The target was a MaoC family dehydratase from Erythrobacteraceae.

Target sequence: MTQAIRFDDYAAFDALAARGYAPWGEPVAIEREAVAAFQRVTGAAGDAATIPGLMLQAMLPRLTPGHDWSVTGAKGALNLGSPMIRFDPAVPSGARLQGRSKLSFARPHPKGTLMALDFELREQGCEAPCLTSTIELLYLGEPA

Starting nanobody, numbered sequentially: EVQLVESGGGLVQAGGSLRLSCVASGIILSNFFIAWYRQPPGNERDWVATILFGTKGFADSVKGRFTVSRDNAKNTLYLQMNSLEPEDTATYYCWDEVLEIWGQGTLVTVSS

This is the structural model for those sequences.
């Protein structure tokens, strides 16, 4: 944690967005047992041989390093969901995955600040990502 | 059944430190939007800190004094509270947005 940014400091967020993606994180394995548990909870049939794309999406926080910046001054934060999730190619269970993220933008919203974060996951040893996703957050607050 | 269990609260002198823990039991995957809230005596719950997809956020009242972290191997969220003030006296709760559940709370009392 090295930089605290007020939720309404858009010039600071623009500078962060200009940095692009952070370096890839350390590889993390997703074992077949975890995939089987996910399939069981979601009612999916199968032998858990490949990792479901939506499981990769759900595990982004575990698979992606944190940022070196934080948001201050808000009264809360909401996860608004993901306007884009793409996953291809399929990834075998047991694969070691690396994640990275960037700030796409932060801009005014009637209830505060709308922030978009972009994520990529790749299988270790592959250059092309197996997942790309955007997650939107709403930091609640009134501008200073 | 999934539960969030806070611990680490207690009585501490002003200027002191505490580390709170929030452990999820029953291991249900969430979207990892977990937040710390606090409820001062006789008041409403106030947002304190959030960690969401690697992004940390803090209320102004705790900025620079509190930090939040997550240990994925232990399925545990931490709140490190430094330079405590009497105004930090509250019951501290963790909250999971995906499950929409609260922990039972852990009381922090900061004496002057």
């Amino acid at each position: 944690m090295t930089q605290a940014i007020r939720f309404d400091d858009y010039a600071a967020f623009d500078a962060l967005a200009a940095r692009g993606y952070a370096p890839w994180g350390e590889p993390v394995a997703i074992e077949r047992e975890a995939v089987a548990a996910f399939q069981r909870v979601t009612g999916a049939a199968g032998d858990a041989a490949t990792i479901p794309g939506l499981m990769l999406q759900a595990m982004l926080p575990r698979l992606t390093p944190g940022h070196d910046w934080s948001v201050t001054g808000a009264k809360g934060a909401l996860n608004l969901g993901s306007p884009m999730i793409r996953f291809d190619p399929a990834v075998p269970s047991g694969a070691r995955l690396q994640g990275r993220s960037k700030l796409s933008f932060a801009r005014p919203h009637p209830k505060g600040t709308l922030m978009a974060l972009d994520f990529e996951l790749r299988e270790q040893g592959c250059e092309a990502p197996c997942l790309t996703s955007t997650i939107e957050l709403l930091y609640l607050g009134e501008p200073a | 059944e999934v539960q969030l269990v806070e611990s680490g609260g207690g009585l501490v002198q002003a200027g002191g430190s505490l580390r709170l823990s929030c452990v999820a039991s029953g291991i249900i995957l969430s979207n990892f939007f977990i937040a710390w809230y606090r409820q001062p005596p006789g008041n409403e719950r106030d947002w304190v800190a959030t960690i969401l997809f690697g992004t940390k956020g803090f209320a102004d009242s705790v900025k620079g004094r509190f930090t939040v972290s997550r240990d994925n191997a232990k399925n545990t969220l931490y709140l490190q509270m430094n330079s405590l003030e009497p105004e930090d006296t509250a019951t501290y709760y963790c909250w999971d947005e995906v499950l929409e559940i609260w922990g039972q709370g852990t009381l922090v009392t900061v004496s002057s």

All structures were computed, and each swap's effect was inferred from those predictions rather than measured.

## Mutant 1

From what the model says, leucine in place of the binder's Phe33 and tyrosine in place of its Phe58 likely enhanced binding. Leu33, in CDR1, only grazed target Ala77, where the ring had rested. Tyr58, in CDR2, kept the backbone hydrogen bond to target Val71 but lost that to Gly73. These contacts did not explain the gain. This became the parent sequence.

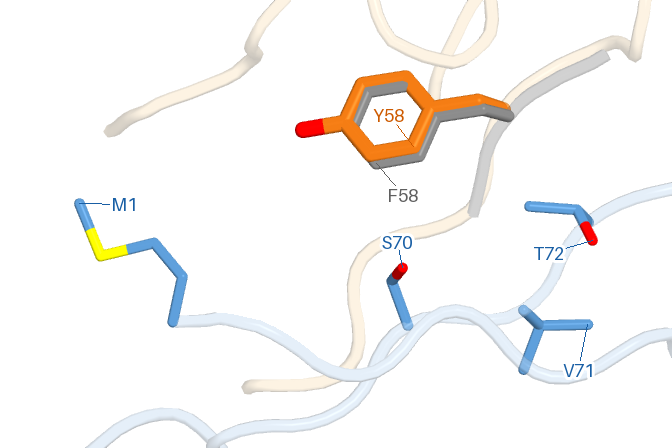
Tyrosine in place of Phe58 near target Ser70 and Val71, with the old side chain gray, the new one orange and target residues blue. These views use one predicted model apiece and draw its polar contacts as dashes; the text goes by what most predictions agree on, which may be fewer bonds.

## Mutant 2

Glutamate in place of Ser30, leucine in place of Phe32, and glutamine in place of both Gly54 and Lys56 pushed predicted binding sharply downward. The model could not place the binder reliably. Gly54 had bonded to target His67 through the backbone, possibly leaving little room for a side chain.

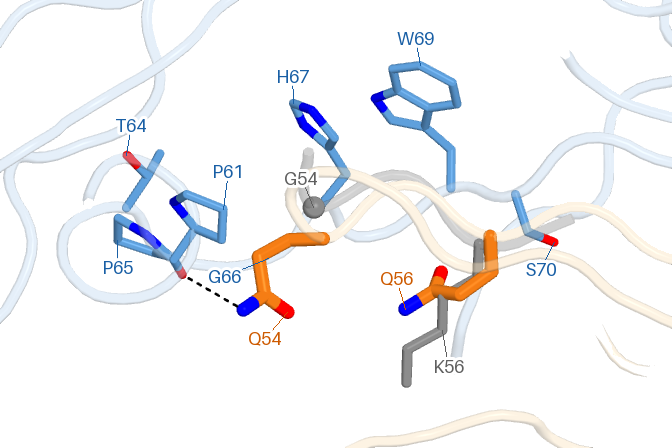
Glutamine in place of Gly54 and Lys56, near target His67 and Trp69.

## Mutant 3

Isoleucine in place of Thr55 and glutamine in place of Glu97 greatly improved predicted affinity. Thr55 had leaned on target Trp69, while Ile55 also reached His67 and Leu117, plausibly suiting this largely nonpolar patch. In CDR3, Glu97 had hydrogen-bonded to target Asn79. Uncharged Gln97 bonded to that residue's backbone and lay against it and Leu78. Both swaps joined the parent sequence.

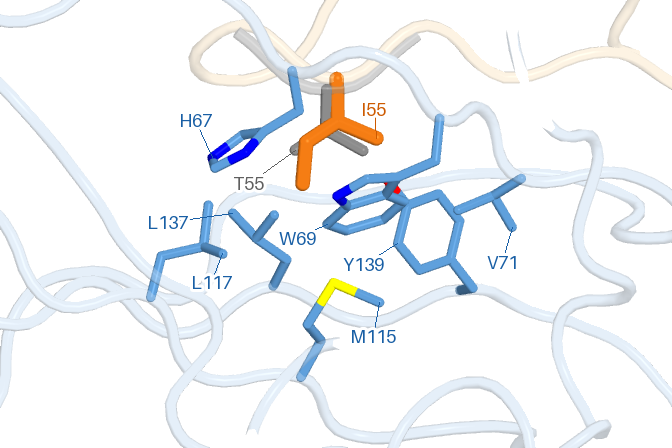
Isoleucine in place of Thr55, near target His67, Trp69 and Leu117.

## Mutant 4

Per the model, binding after tyrosine in place of Gly54 and threonine in place of Ile55 fell far below that of the parent sequence. Tyr54 lost the backbone bond to target His67 and made only glancing contacts, while Thr55 retained just Trp69. The binder's Phe32 and Phe53 also lost contacts, suggesting a wider disturbance.

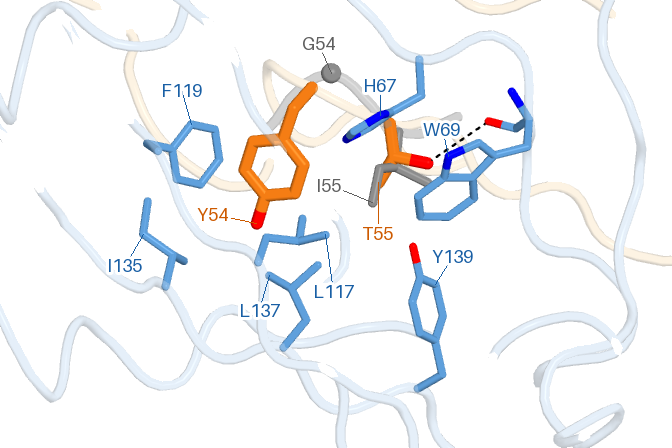
Tyrosine in place of Gly54 and threonine in place of Ile55, near target His67 and Trp69.

## Mutant 5

Histidine in place of Leu29, phenylalanine in place of both Leu33 and Gly57, and leucine in place of Gly54 were predicted to leave the binder far less able to bind. No dependable complex emerged. Bulk at two former glycines may have crowded CDR2, though no swap was isolated.

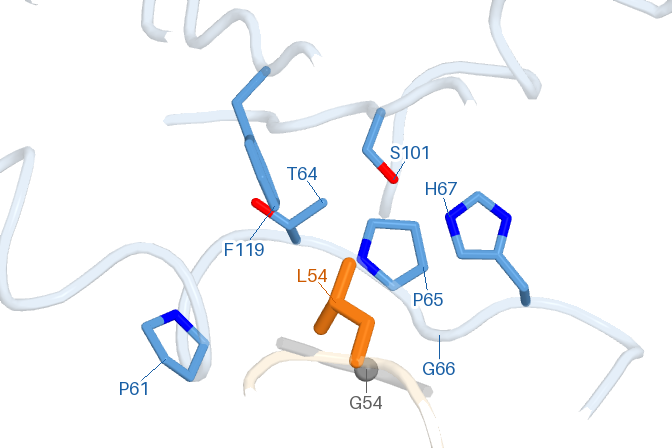
Leucine in place of Gly54, near target Gly66 and His67.

## Mutant 6

Leucine in place of both Phe32 and Ile55 yielded a binder predicted to be about equivalent to the parent sequence, which was retained. Leu32 lost touch with target Pro61. Leu55 kept target His67 and Trp69 and traded Leu117 for Val71 and Tyr139, so this patch seemed to accept either aliphatic shape.

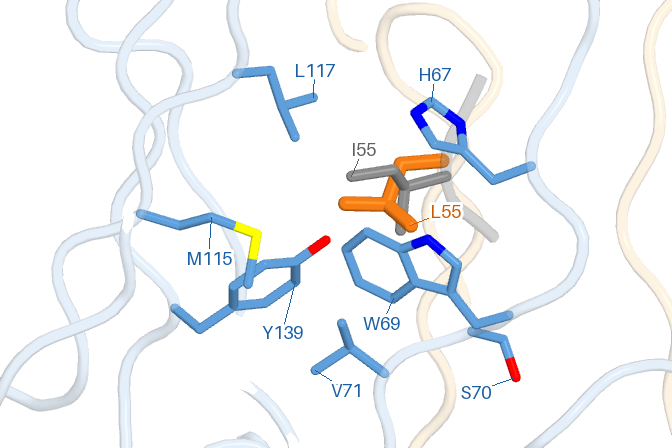
Leucine in place of Ile55, near target Trp69, Val71 and Tyr139.

## Mutant 7

From what the model says, tryptophan in place of Phe32, leucine in place of Phe53, valine in place of Gly57 and glutamate in place of Gln97 likely diminished binding. Trp32 and Val57 gained contacts, and Leu53 kept most of the ring's partners. Glu97, however, lost target Leu78 and the bond to Asn79, and the binder's Gly54 and Tyr58 lost backbone bonds. These losses may have outweighed the extra packing.

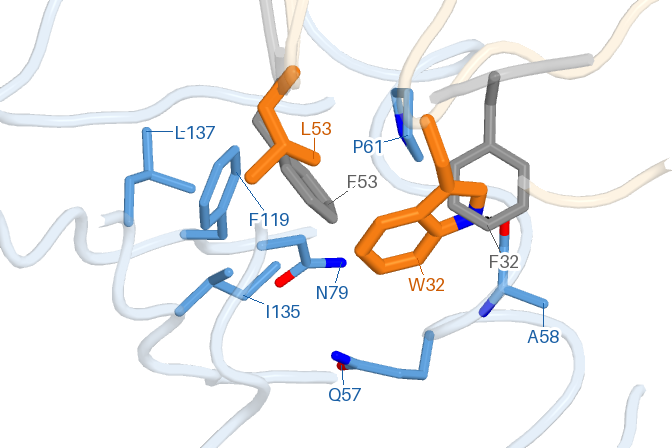
Leucine in place of Phe53 and tryptophan in place of Phe32, near target Ala58, Pro61 and Ile135.

## Mutant 8

Isoleucine in place of Phe32, tyrosine in place of Phe53, and phenylalanine in place of both Gly57 and Tyr58 pushed predicted binding steeply downward. Tyr53 kept much the same nonpolar neighbors, and Phe57 reached target Val71, Ala77 and Tyr139. Ile32 lost target Pro61, and Phe58 lost Ser70 and the bond to Gly73. The contacts did not fully explain so large a drop.

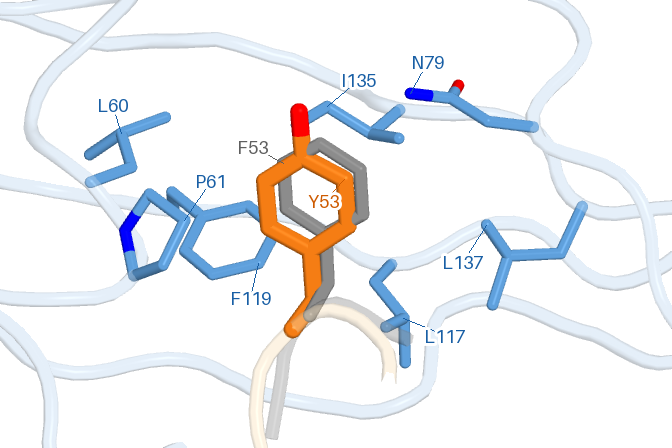
Tyrosine in place of Phe53, near target Pro61, Phe119 and Ile135.

## Mutant 9

Proline in place of Leu52 and asparagine in place of Gly57 weakened predicted affinity. Pro52 kept target Leu137 but lost Asn79. Where glycine had skimmed target Val71, Asn57 hydrogen-bonded to Tyr139, perhaps too little return for putting a polar group in nonpolar surroundings.

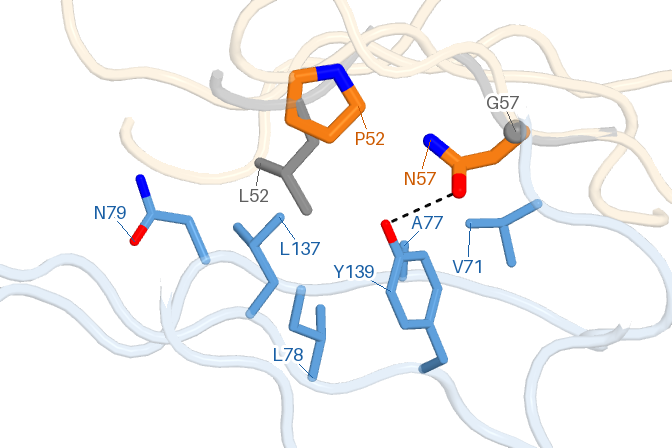
Proline in place of Leu52 and asparagine in place of Gly57, near target Leu137 and Tyr139.

## Mutant 10

Per the model, binding after phenylalanine in place of Ile55 and valine in place of Gly57 moved far downward, with no trustworthy binding position. The site between target His67, Trp69 and Leu117 had taken isoleucine or leucine, and a ring may have been too bulky.

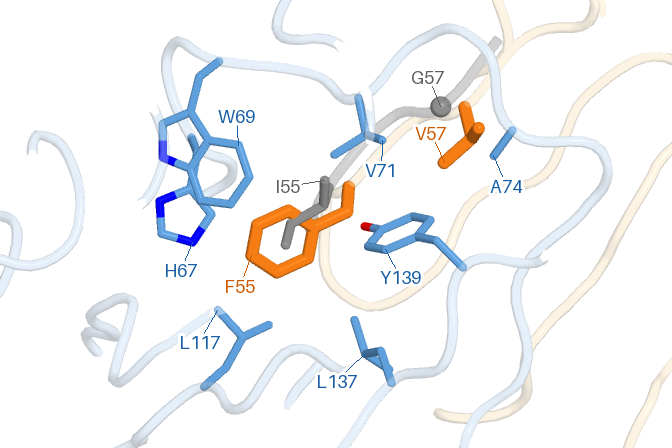
Phenylalanine in place of Ile55 and valine in place of Gly57, near target Trp69 and Val71.

## Mutant 11

Alanine in place of Ile28, proline in place of Leu52, glutamine in place of Lys56 and valine in place of Gly57 were predicted to leave the binder better able to bind. Ala28 stayed off the interface, Pro52 kept target Leu137, and Gln56 kept the backbone bond to Val71. Val57 nestled against target Val71 and Tyr139, and the binder's Asn31 gained hydrogen bonds to Gln57 and Asn79, although Gly54 lost its bond to His67.

Pro52, Gln56 and Val57 had each appeared in poorer mutants, so context evidently mattered. All four swaps entered the parent sequence.

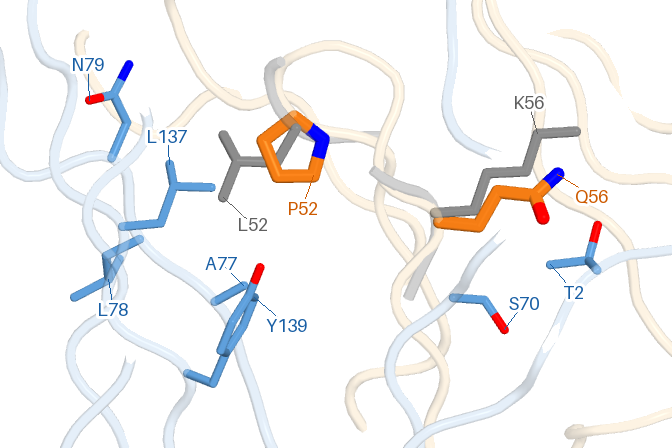
Proline in place of Leu52 and glutamine in place of Lys56, near target Ser70 and Leu137.

## Mutant 12

Glutamine in place of Phe32 and phenylalanine in place of Leu33 yielded a predicted looser binder. Gln32 made no lasting contact, and Phe33 met target Asn79 instead of Ala77 and Leu78. The binder's Asn31 lost its hydrogen bonds, suggesting that CDR1 had shifted.

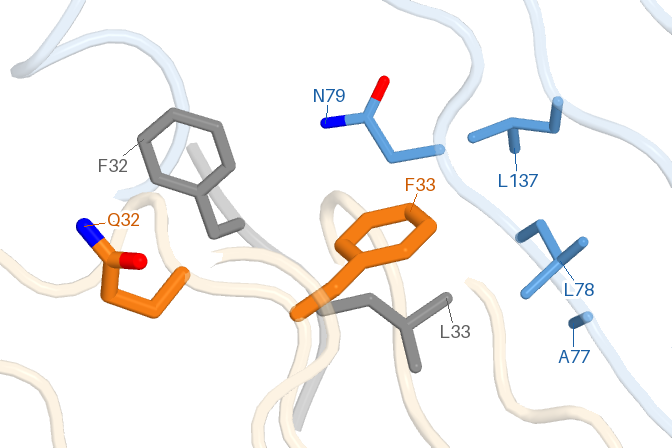
Phenylalanine in place of Leu33 and glutamine in place of Phe32, near target Ala77, Leu78 and Asn79.

## Mutant 13

From what the model says, tryptophan in place of Phe53, threonine in place of Ile55, phenylalanine in place of Tyr58 and aspartate in place of Gln97 likely diminished binding greatly. The complex could not be modelled with confidence. All four original residues had engaged the target, so no single cause stood out.

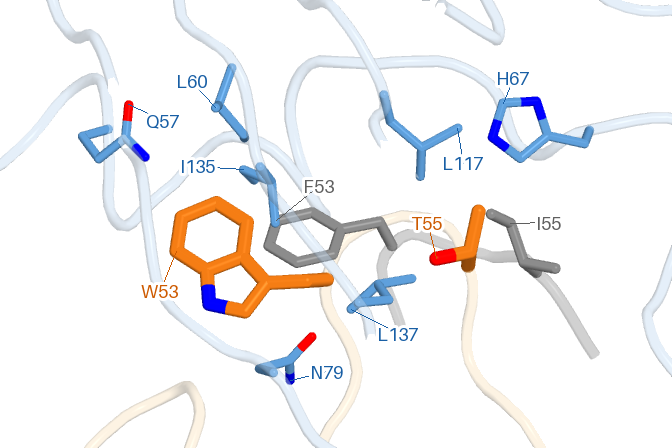
Tryptophan in place of Phe53 and threonine in place of Ile55, near target His67, Leu117 and Ile135.

## Mutant 14

Threonine in place of Asn31 and arginine in place of Tyr58 pushed predicted binding downward. Thr31 lost asparagine's hold on target Gln57, Ala58 and Asn79. Arg58 kept the backbone bond to target Val71 but not those to Gly73 and Ala74, hinting that side chains can influence backbone pairing.

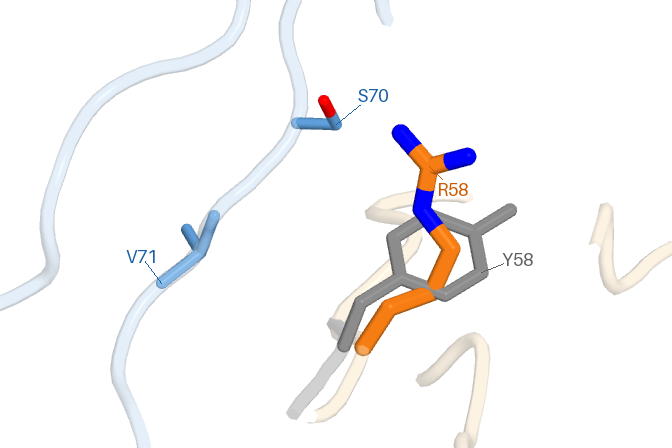
Arginine in place of Tyr58, near target Ser70 and Val71.

## Mutant 15

Glycine in place of Asn31, leucine in place of Ile34, lysine in place of Gln56 and glutamate in place of Gln97 greatly weakened predicted affinity. Leu34 stayed clear of the target, and Lys56 kept the backbone bond. Gly31 and Glu97 both lost hydrogen bonds to target Asn79, and Gly31 also released Gln57 and Ala58, making these the likelier causes.

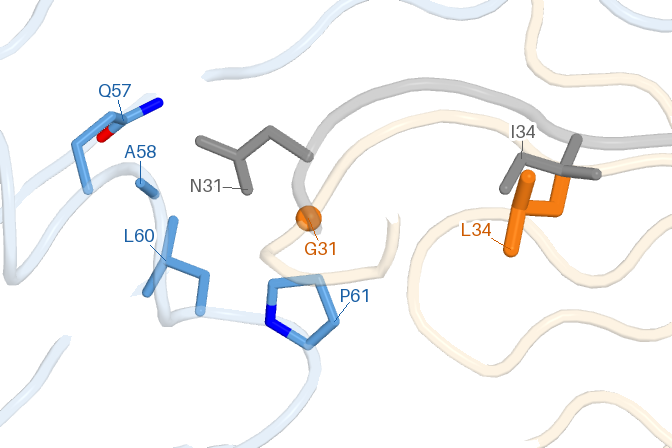
Glycine in place of Asn31 and leucine in place of Ile34, near target Gln57 and Ala58.

## Mutant 16

Per the model, binding after isoleucine in place of Phe53 and leucine in place of Ile55 moved sharply downward. Ile53 gained target Leu60 but lost Leu137 and a backbone bond to His67, Leu55 lost Leu117, and the binder's Asn31 came away. Since Leu55 had been tolerated earlier, losing the ring was the likelier cause.

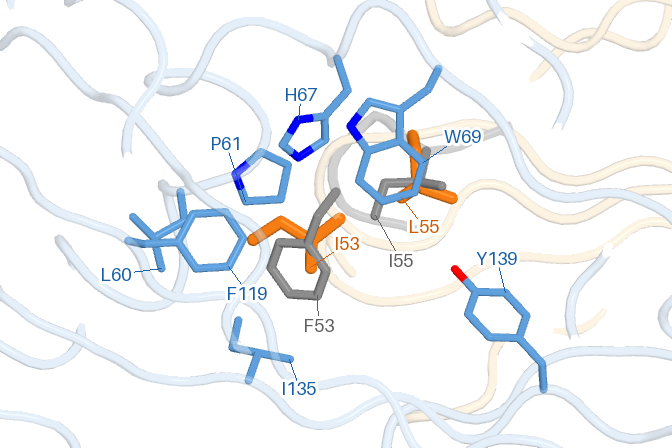
Isoleucine in place of Phe53 and leucine in place of Ile55, near target Pro61, Trp69 and Phe119.

## Mutant 17

Valine in place of Ile27 and tyrosine in place of Phe53 were predicted to leave the binder about as able to bind, and the parent sequence stood. Val27 gave up only a faint contact with target Val41. Tyr53 lost target Leu137 but kept Pro61, Phe119, Ile135 and the His67 bond, suggesting room for a hydroxyl on the ring.

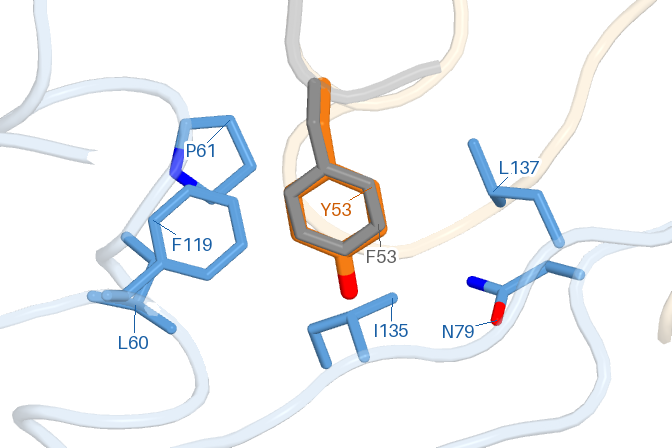
Tyrosine in place of Phe53, near target Pro61, Phe119 and Ile135.

## Mutant 18

Serine in place of Asn31, tyrosine in place of Leu33, asparagine in place of Phe53 and alanine in place of Val57 yielded a predicted much looser binder. Ser31 disengaged, Asn53 kept only target Phe119 and Ile135, and Ala57 lost Tyr139. Tyr33 exchanged target Ala77 and Leu78 for a hydrogen bond to Asn79, apparently poor compensation for the lost nonpolar contact.

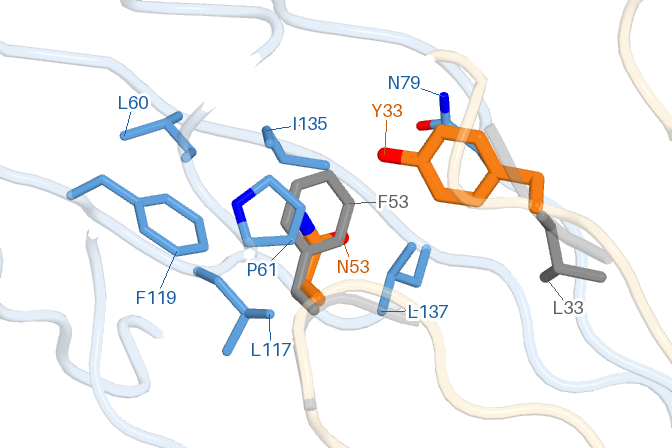
Asparagine in place of Phe53 and tyrosine in place of Leu33, near target Asn79, Phe119 and Ile135.

## Overall best

Mutant 11, which also carried the swaps of mutants 1 and 3, was predicted to bind far better than the start, with a confidently modelled interface.

Its sequence: EVQLVESGGGLVQAGGSLRLSCVASGIALSNFLIAWYRQPPGNERDWVATIPFGIQVYADSVKGRFTVSRDNAKNTLYLQMNSLEPEDTATYYCWDQVLEIWGQGTLVTVSS

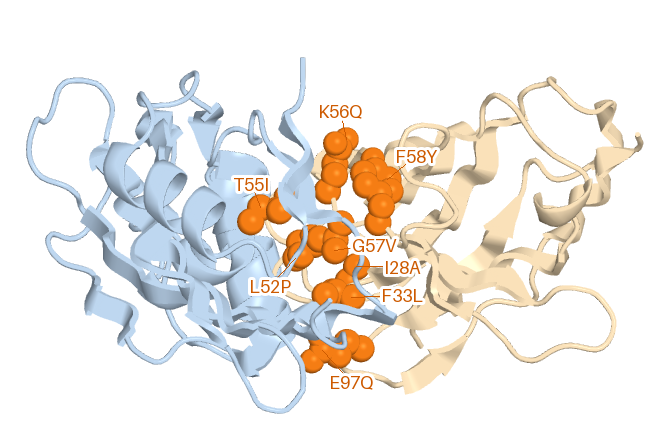
The final complex, with the target pale blue, the binder pale orange and side chains differing from the start as orange spheres.

## What the predictions favored

CDR2 carried much of the interface. The predictions favored phenylalanine or tyrosine at binder position 53, against target Pro61, Phe119 and Ile135, and an aliphatic side chain such as Ile55 against Trp69 and Leu117. Gln56 and Tyr58 paired with the target's backbone around Val71, and Val57 lay against Tyr139.

Around target Asn79, they favored the binder's neutral amides Asn31 and Gln97, with Leu33 nearby. In the framework, Trp47 covered target Ala74 to Gly76 and Asp60 formed a salt bridge with Arg6, though neither was varied.

They disfavored replacing the binder's Gly54 or Asn31, an acid at 97, threonine or a ring at 55, a ring at 33 or 57, and losing the ring at 53. Every swap came in a group, so these preferences remained inferences.